The target is the HPr-rel-A system PqqD family peptide chaperone from Sphingomonadales.

Target sequence: MNGQSDRVAAAGEPVWHGPGAGRLRLEPLDTLTIAYDRTSGQTHLLAPPLPELLDLLAAGPATGAALVARMAEQFDLGDQDVPSLVAERLAELTAMGLVERR

Starting binder: MKMKGKKRSRRGRRRMRRIQLELLEEAYKYASPEAKEIIEGLRRMVEAGQVAEWFNGIPGLSPDEADDLPVELLEIFLKKIKEEAAQ

Co-folded model of the target and the binder:
């Protein structure tokens, strides 16, 4: 057994982290959510499923695969390609400075 | 060029900014302390000319939709604030 080569398996998939508790002030507004980021001072409008992704990450860090699974189980996403949807939405949240991947 | 709907309409951009600021100021009169924090953030972005950034990541917006949306959104927000204050 090549026990030393098994060290690669410990590297795991990238893990996504949301904003810390108390950083975002969220205000629902019809089908959108206003998000005030107290750290940057910026305001964003979040269309579904961006608030839902942030809620999932508030429960703890998660891999992209875990987010896909939870989104598909908990929300009606219609005919969308859920892995692509989640990847695109996470990129948008990253650009807003609201999530990060490690 | 940062033109609103019509190319070269500096007057139109100033008018939209004025309307947006007036809506925010009216909402401020009725807002809870928590809502005031939201309004202050929105006002800062209006004054900085950054309202288009509110809609980053909302796919499918046409230029015409993006031009009118800030006022429409703020009108909805003001209505919500007033309804909450009346309760």
């Amino acid at each position: 057994m090549n026990g030393q080569s098994d060290r690669v398996a410990a590297a795991g998939e990238p893990v996504w982290h949301g904003p810390g508790a108390g950083r975002l002030r969220l205000e629902p507004l019809d089908t959108l959510t206003i998000a005030y980021d107290r750290t940057s001072g910026q305001t964003h409008l979040l269309a579904p499923p961006l608030p839902e992704l942030l809620d999932l990450l508030a429960a703890g860090p998660a891999t992209g695969a875990a987010l896909v699974a939870r989104m598909a189980e908990q929300f009606d996403l219609g005919d969308q390609d859920v892995p692509s949807l989640v990847a695109e939405r996470l990129a948008e949240l990253t650009a807003m400075g609201l999530v990060e991947r490690r | 060029m940062k033109m609103k709907g019509k190319k070269r309409s500096r007057r139109g951009r100033r008018r939209m900014r004025r309307i947006q600021l007036e809506l925010l100021e009216e909402a401020y009169k009725y807002a809870s302390p928590e809502a005031k924090e939201i309004i202050e953030g929105l006002r800062r972005m209006v004054e900085a000319g950054q309202v288009a950034e509110w809609f980053n990541g909302i796919p499918g917006l046409s230029p015409d939709e993006a031009d009118d949306l800030p006022v429409e959104l703020l009108e909805i927000f003001l209505k919500k604030i007033k309804e909450e204050a009346a309760q």

Every structure and binding effect described here is a prediction, and none has been measured.

## Trial 1: N56V

We begin in a binder loop with N56V, which the calculation disfavors. Asn56 only grazes the target's Met96, and with valine the binder has no reliable placement. So faint a contact hardly explains the loss. The starting design remains our best so far, the incumbent.

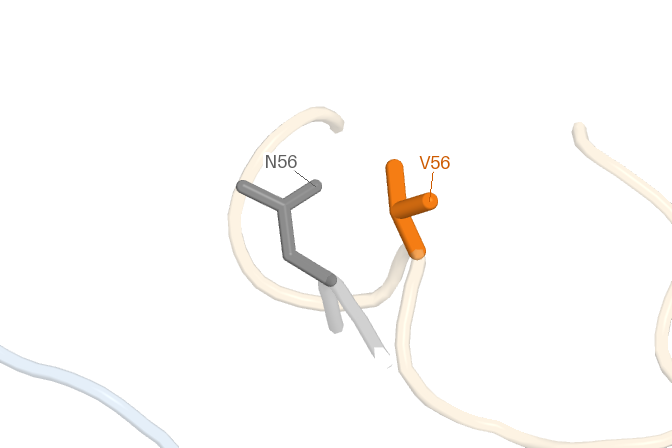
N56V laid onto the earlier pose, with the old side chain gray and the new orange; target residues, otherwise blue, are too distant to appear. Each close-up shows one of several predicted models, with close polar atoms joined by dashes; some don't hold up in repeat predictions, and the text doesn't count them.

## Trial 2: I38E

Next comes I38E in helix 2, and predicted binding is greatly reduced. Ile38 rests against the target's Arg25 and Ile34, whereas the glutamate variant cannot be placed with confidence. Even near an arginine, burying a carboxylate probably costs too much.

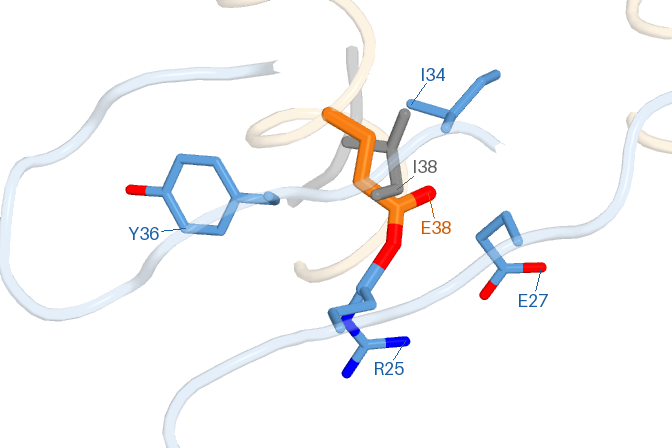
I38E with target residues Arg25, Glu27, Ile34 and Tyr36.

## Trial 3: K80M

In helix 4, K80M is far inferior by the score. Lys80 forms a salt bridge with the target's Glu27 and a hydrogen bond to its Pro28 backbone. Methionine has similar reach but can supply neither, which may be why the pose becomes uncertain.

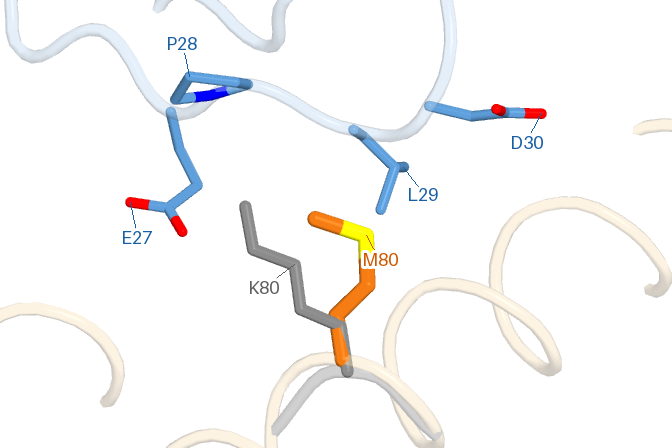
K80M laid onto the earlier pose, beside target residues Glu27 through Asp30.

## Trial 4: F77I

On the same helix, F77I is strongly disfavored by the calculation. The Phe77 ring lies against the target's Leu29 and Ile34, and without it no dependable complex emerges. Isoleucine is also hydrophobic, but perhaps covers too little surface for this particular design.

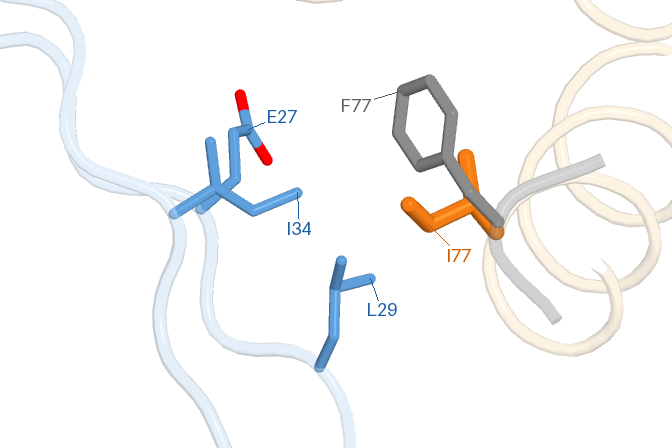
F77I with target residues Glu27, Leu29 and Ile34.

## Trial 5: I38Y

Back in helix 2, I38Y sharply reduces predicted binding. Isoleucine's packing against the target's Arg25 and Ile34 again gives way to an uncertain pose. Taking tyrosine and glutamate together, we can infer a preference for a compact, nonpolar side chain.

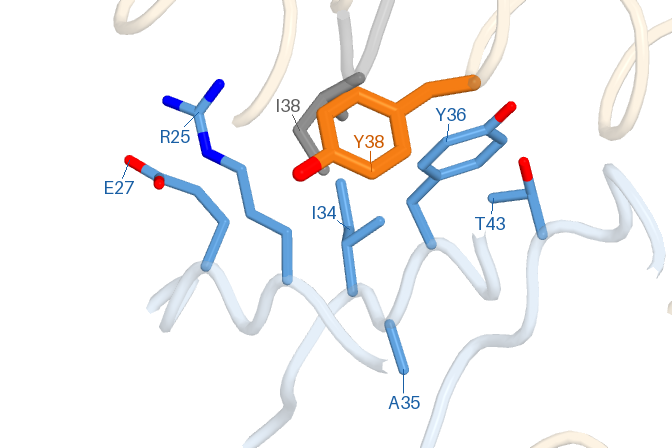
I38Y among target residues including Arg25, Ile34, Tyr36 and Thr43.

## Trial 6: R44H

Further along helix 2, R44H is inferior by the score. Arg44 hydrogen-bonds to the target's Tyr36. The shorter histidine may not span that gap, though we have no trustworthy pose in which to check.

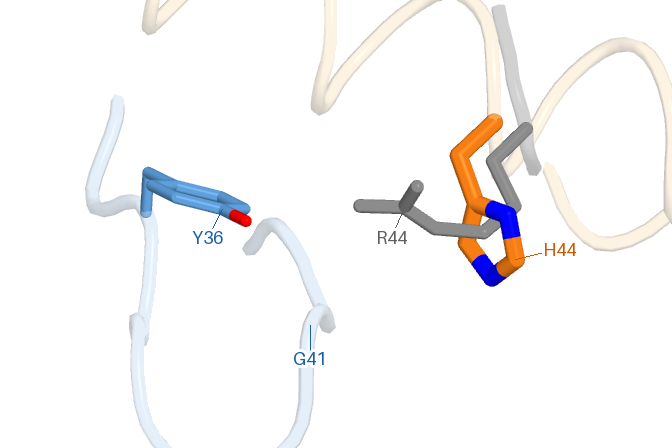
R44H with target residues Tyr36 and Gly41.

## Trial 7: P70L

Now take P70L, in helix 4: predicted binding is greatly improved. Pro70 has no consistent contact with the target, and leucine merely brushes the target's Leu45, so direct packing explains little.

Look elsewhere, though. The binder's Glu37 now packs against target Arg38, its Gly41 backbone hydrogen-bonds to target Thr43, and its Trp54 trades packing on target Leu45 for Gln42. Binder Met45 loses contact with target Thr43, while binder Glu84 no longer sits near the like charge of target Glu27. Proline restricts the backbone and lacks an amide hydrogen, so replacing it may let the helix, and with it the interface, settle differently. This variant becomes the incumbent.

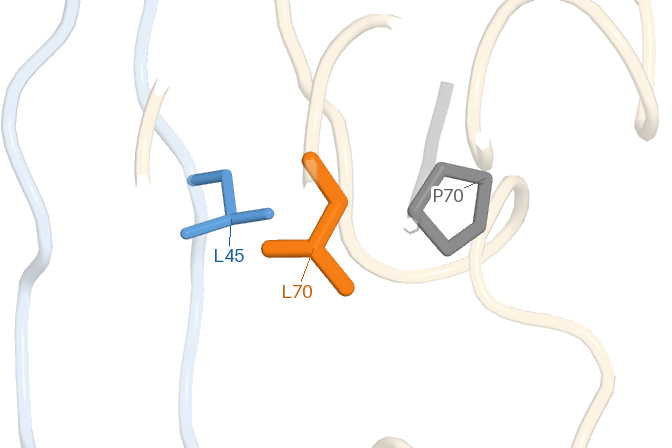
P70L with the target's Leu45.

## Trial 8: G57L

With Leu70 in place, the loop mutation G57L is heavily disfavored by the calculation. Glycine skims the target's Ala47, Leu50 and Glu92, while leucine presses against its Glu92 and Met96. But binder Trp54, despite new packing, loses its backbone hydrogen bond with target Leu45, and binder Met45 and Phe55 lose hydrophobic contacts. The added bulk seems to displace its neighbors.

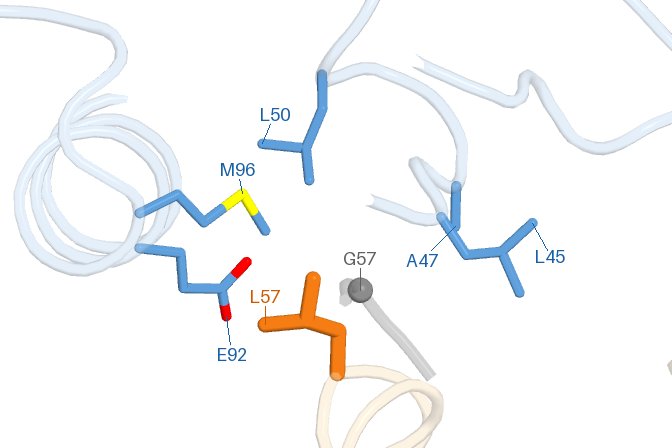
G57L with target residues Leu45, Ala47, Leu50, Glu92 and Met96.

## Trial 9: N56V

We meet N56V again, now alongside Leu70, and predicted binding is essentially unchanged. In this incumbent, Asn56 makes backbone hydrogen bonds with the target's Leu45 and Ala47 and touches its Met96. Valine keeps these and adds packing against target Leu46, Leu50 and Glu92, possibly offset by binder Glu84 approaching target Glu27 again. Asn56 stays, but notice how a mutation's effect depends on its background.

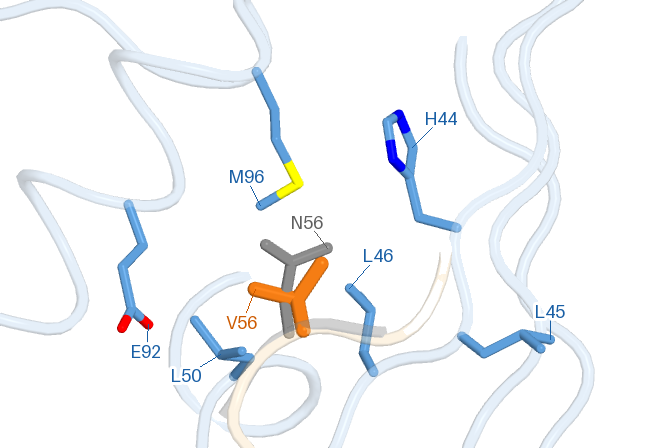
N56V with target residues including Leu46, Leu50, Glu92 and Met96.

## Trial 10: W54A

Moving to helix 3, W54A is superior by the score. Tryptophan leans on the target's Gln42. Alanine instead nestles against the target's Leu45 and keeps the backbone hydrogen bond to it, while binder Met45 regains target Thr43. A small side chain plausibly lets the chains fit together more closely. We carry Ala54 forward with Leu70 as the new incumbent.

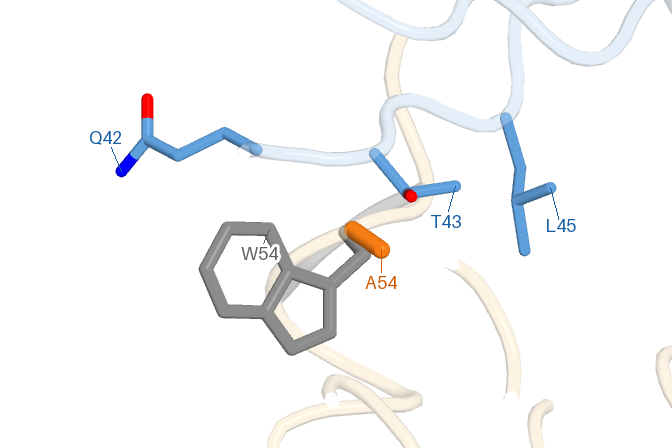
W54A with target residues Gln42, Thr43 and Leu45.

## Trial 11: I76V

The calculation is about neutral on I76V, in helix 4. Like isoleucine, valine touches the target's Leu29, and it also reaches the neighboring Asp30. Binder Leu73 gains target Leu29 as binder Ile58 loses target Leu32. The exchange looks even, and we keep Ile76.

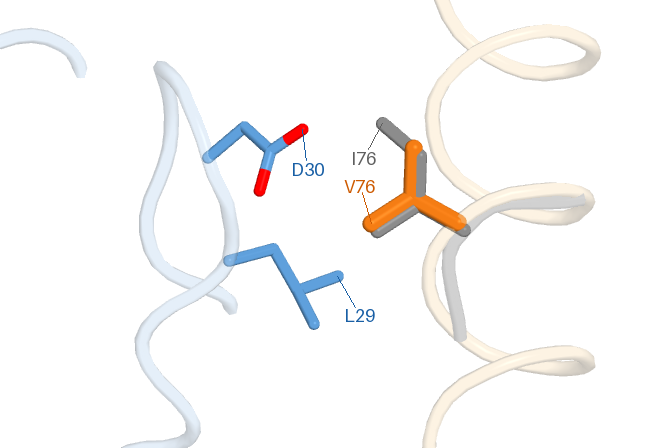
I76V with target residues Leu29 and Asp30.

## Trial 12: A54S

In helix 3, A54S leaves predicted binding about the same. Serine preserves the backbone bond with the target's Leu45, but swaps alanine's packing there for a hydrogen bond to the target's Thr43 backbone. Small size seems to matter more than polarity. The incumbent stands.

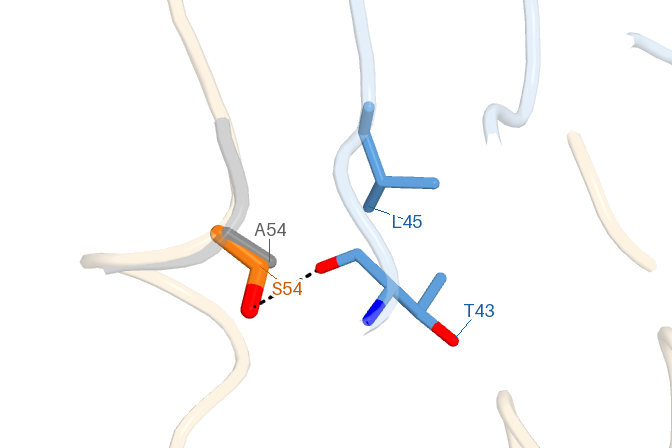
A54S with target residues Thr43 and Leu45.

## Trial 13: A54L

At the same position, A54L is much inferior by the score. Leucine retains alanine's contacts with the target's Leu45 and adds packing on its Thr43. Over in helix 2, however, binder Gly41 loses its hydrogen bond to that threonine, and binder Met45 loses both target residues. As with tryptophan, a large side chain here appears to get in helix 2's way.

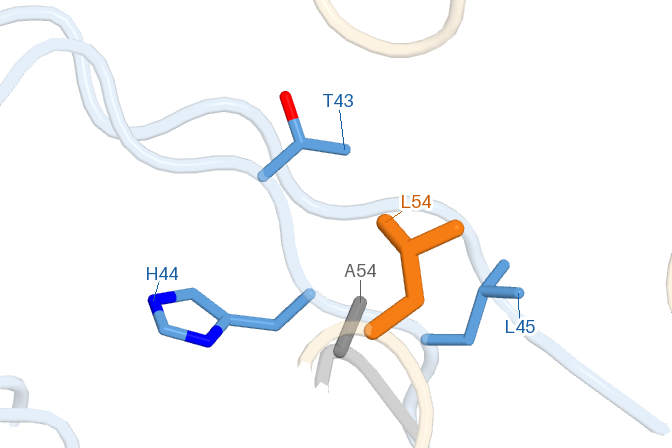
A54L with target residues Thr43, His44 and Leu45.

## Trial 14: F55I

Next door in the loop, F55I is roughly level with the incumbent by the score. Either side chain lies against the target's Leu32 and Leu45, with some packing reshuffled nearby. This patch apparently accepts a hydrophobic group without needing a ring. Phe55 is retained.

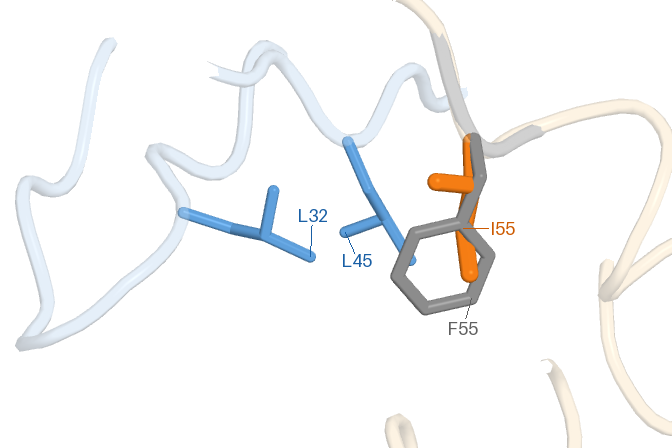
F55I with target residues Leu32 and Leu45.

## Trial 15: N56V

With Ala54 also present, N56V is neither favored nor disfavored by the calculation. Valine again keeps asparagine's backbone bonds and adds packing on the target's Leu46, Leu50 and Glu92. Meanwhile, binder Arg44 loses its bond to the target's Gly41 backbone, and binder Ile58 leaves target Ala47. Gains and losses may cancel, and Asn56 stays.

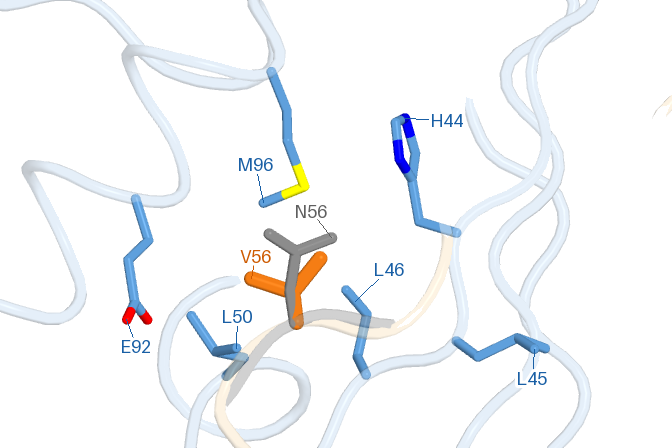
N56V beside target residues including Leu45, Leu46, Leu50 and Met96.

## Trial 16: F77V

Returning to helix 4, F77V leaves predicted binding practically unchanged. Phenylalanine covers the target's Glu27, Leu29 and Ile34, while valine reaches only Leu29. New polar contacts from binder Glu34 and Glu37 to target Arg25 may compensate. Recall how costly isoleucine is in the starting design; perhaps this incumbent depends less on the ring. We keep Phe77.

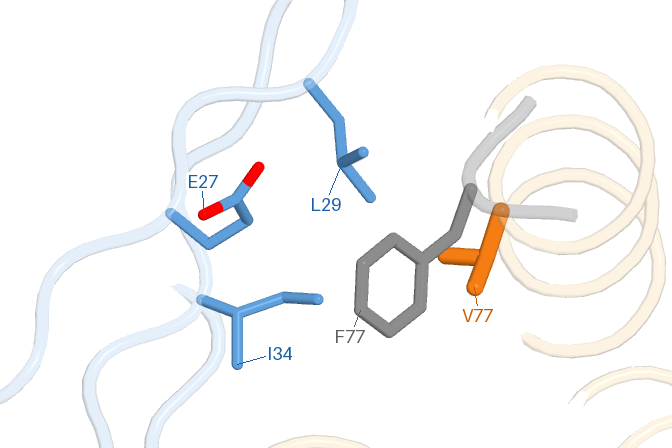
F77V with target residues Glu27, Leu29 and Ile34.

## Trial 17: G57K

In the loop, G57K reduces predicted binding. Glycine sits lightly against the target's Glu92, so you might expect a salt bridge, but lysine finds no lasting partner. Binder Asn56 also loses its backbone bonds with target Leu45 and Ala47. Both lysine and leucine thus disturb backbone pairing, suggesting that the loop needs glycine's small size or flexibility.

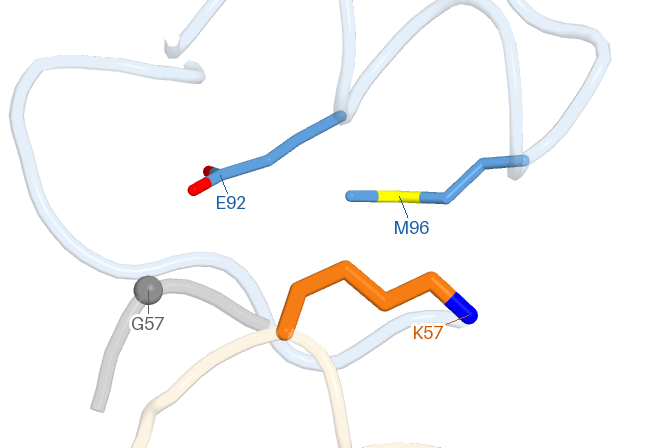
G57K, with the old binder laid onto the new pose, beside target Glu92 and Met96.

## Trial 18: L69A

L69A, in helix 4, is about equal by the score. Leu69 touches the target's Leu32, whereas alanine has no persistent contact. Other contacts shift too, with binder Leu73 picking up target Leu29. Leu69's packing looks dispensable, though the mutation is not carried forward.

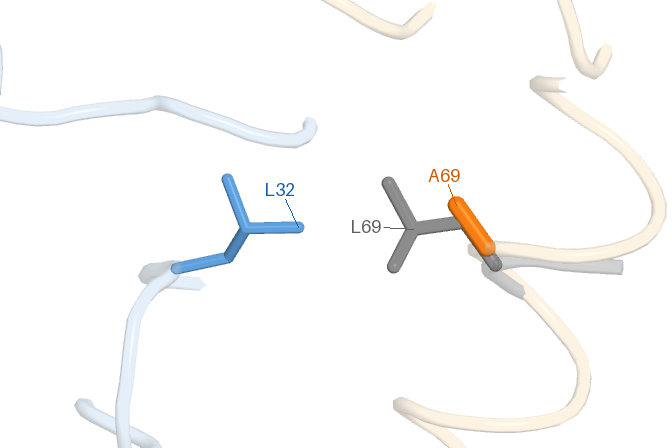
L69A with the target's Leu32.

## Trial 19: M45H

The calculation disfavors M45H, in helix 2. Methionine lies across the target's Thr43 and Leu45, and histidine replaces that packing with a hydrogen bond to the Thr43 backbone. Despite some new packing elsewhere, binder Gly41 and Arg44 lose their bonds to target Thr43 and Tyr36, respectively. A flexible, nonpolar chain probably fits here better than a rigid, polar ring.

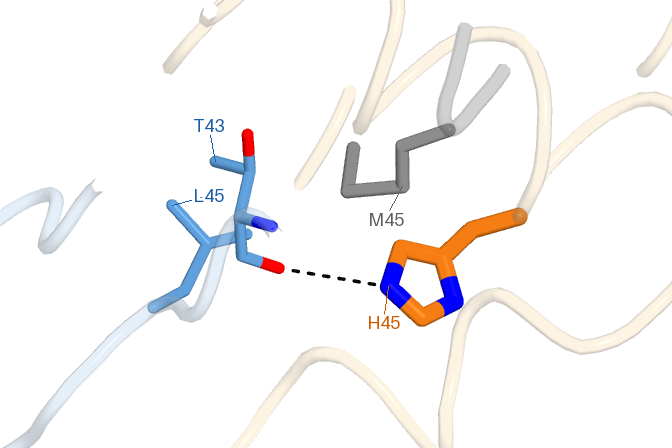
M45H with target residues Thr43 and Leu45.

## What the predictions favor

The best design overall carries P70L and W54A. It has a confidently modelled interface, and its predicted binding is greatly improved over the start.

Final binder: MKMKGKKRSRRGRRRMRRIQLELLEEAYKYASPEAKEIIEGLRRMVEAGQVAEAFNGIPGLSPDEADDLLVELLEIFLKKIKEEAAQ

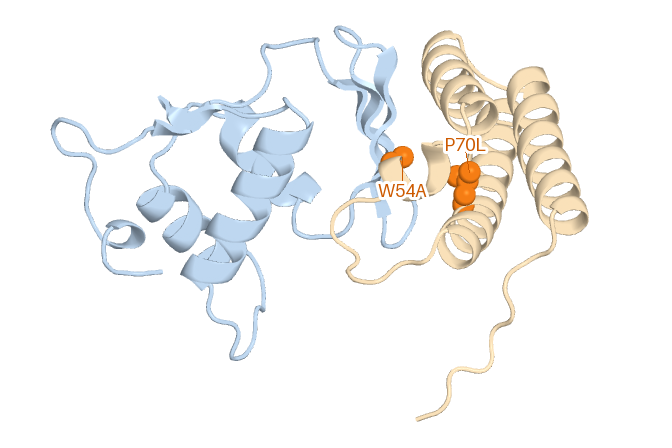
The final complex, with the target pale blue, the binder pale orange, and the side chains from P70L and W54A as orange spheres.

So what does this target want? The predictions favor backbone pairing with its Leu45 and Ala47, supplied by binder positions 54 and 56. That goes with a small residue at 54, alanine or serine, and glycine at 57. Leucine is preferred to proline at 70, apparently for indirect reasons.

Around that pairing, they favor nonpolar side chains over the target's Leu29, Leu32, Ile34 and Leu45. The binder's Ile38 and Met45 are preferred to every replacement tried, while positions 55, 76 and 77 each accept a smaller hydrophobic residue in the final design. For polar contacts, they favor binder Lys80 against target Glu27 and binder Arg44 against target Tyr36.

They argue against glutamate or tyrosine at binder position 38, histidine at 44 or 45, and removing the charge at 80. They also argue against bulk at 54 or 57, where even a side chain that gains contacts of its own can cost its neighbors theirs.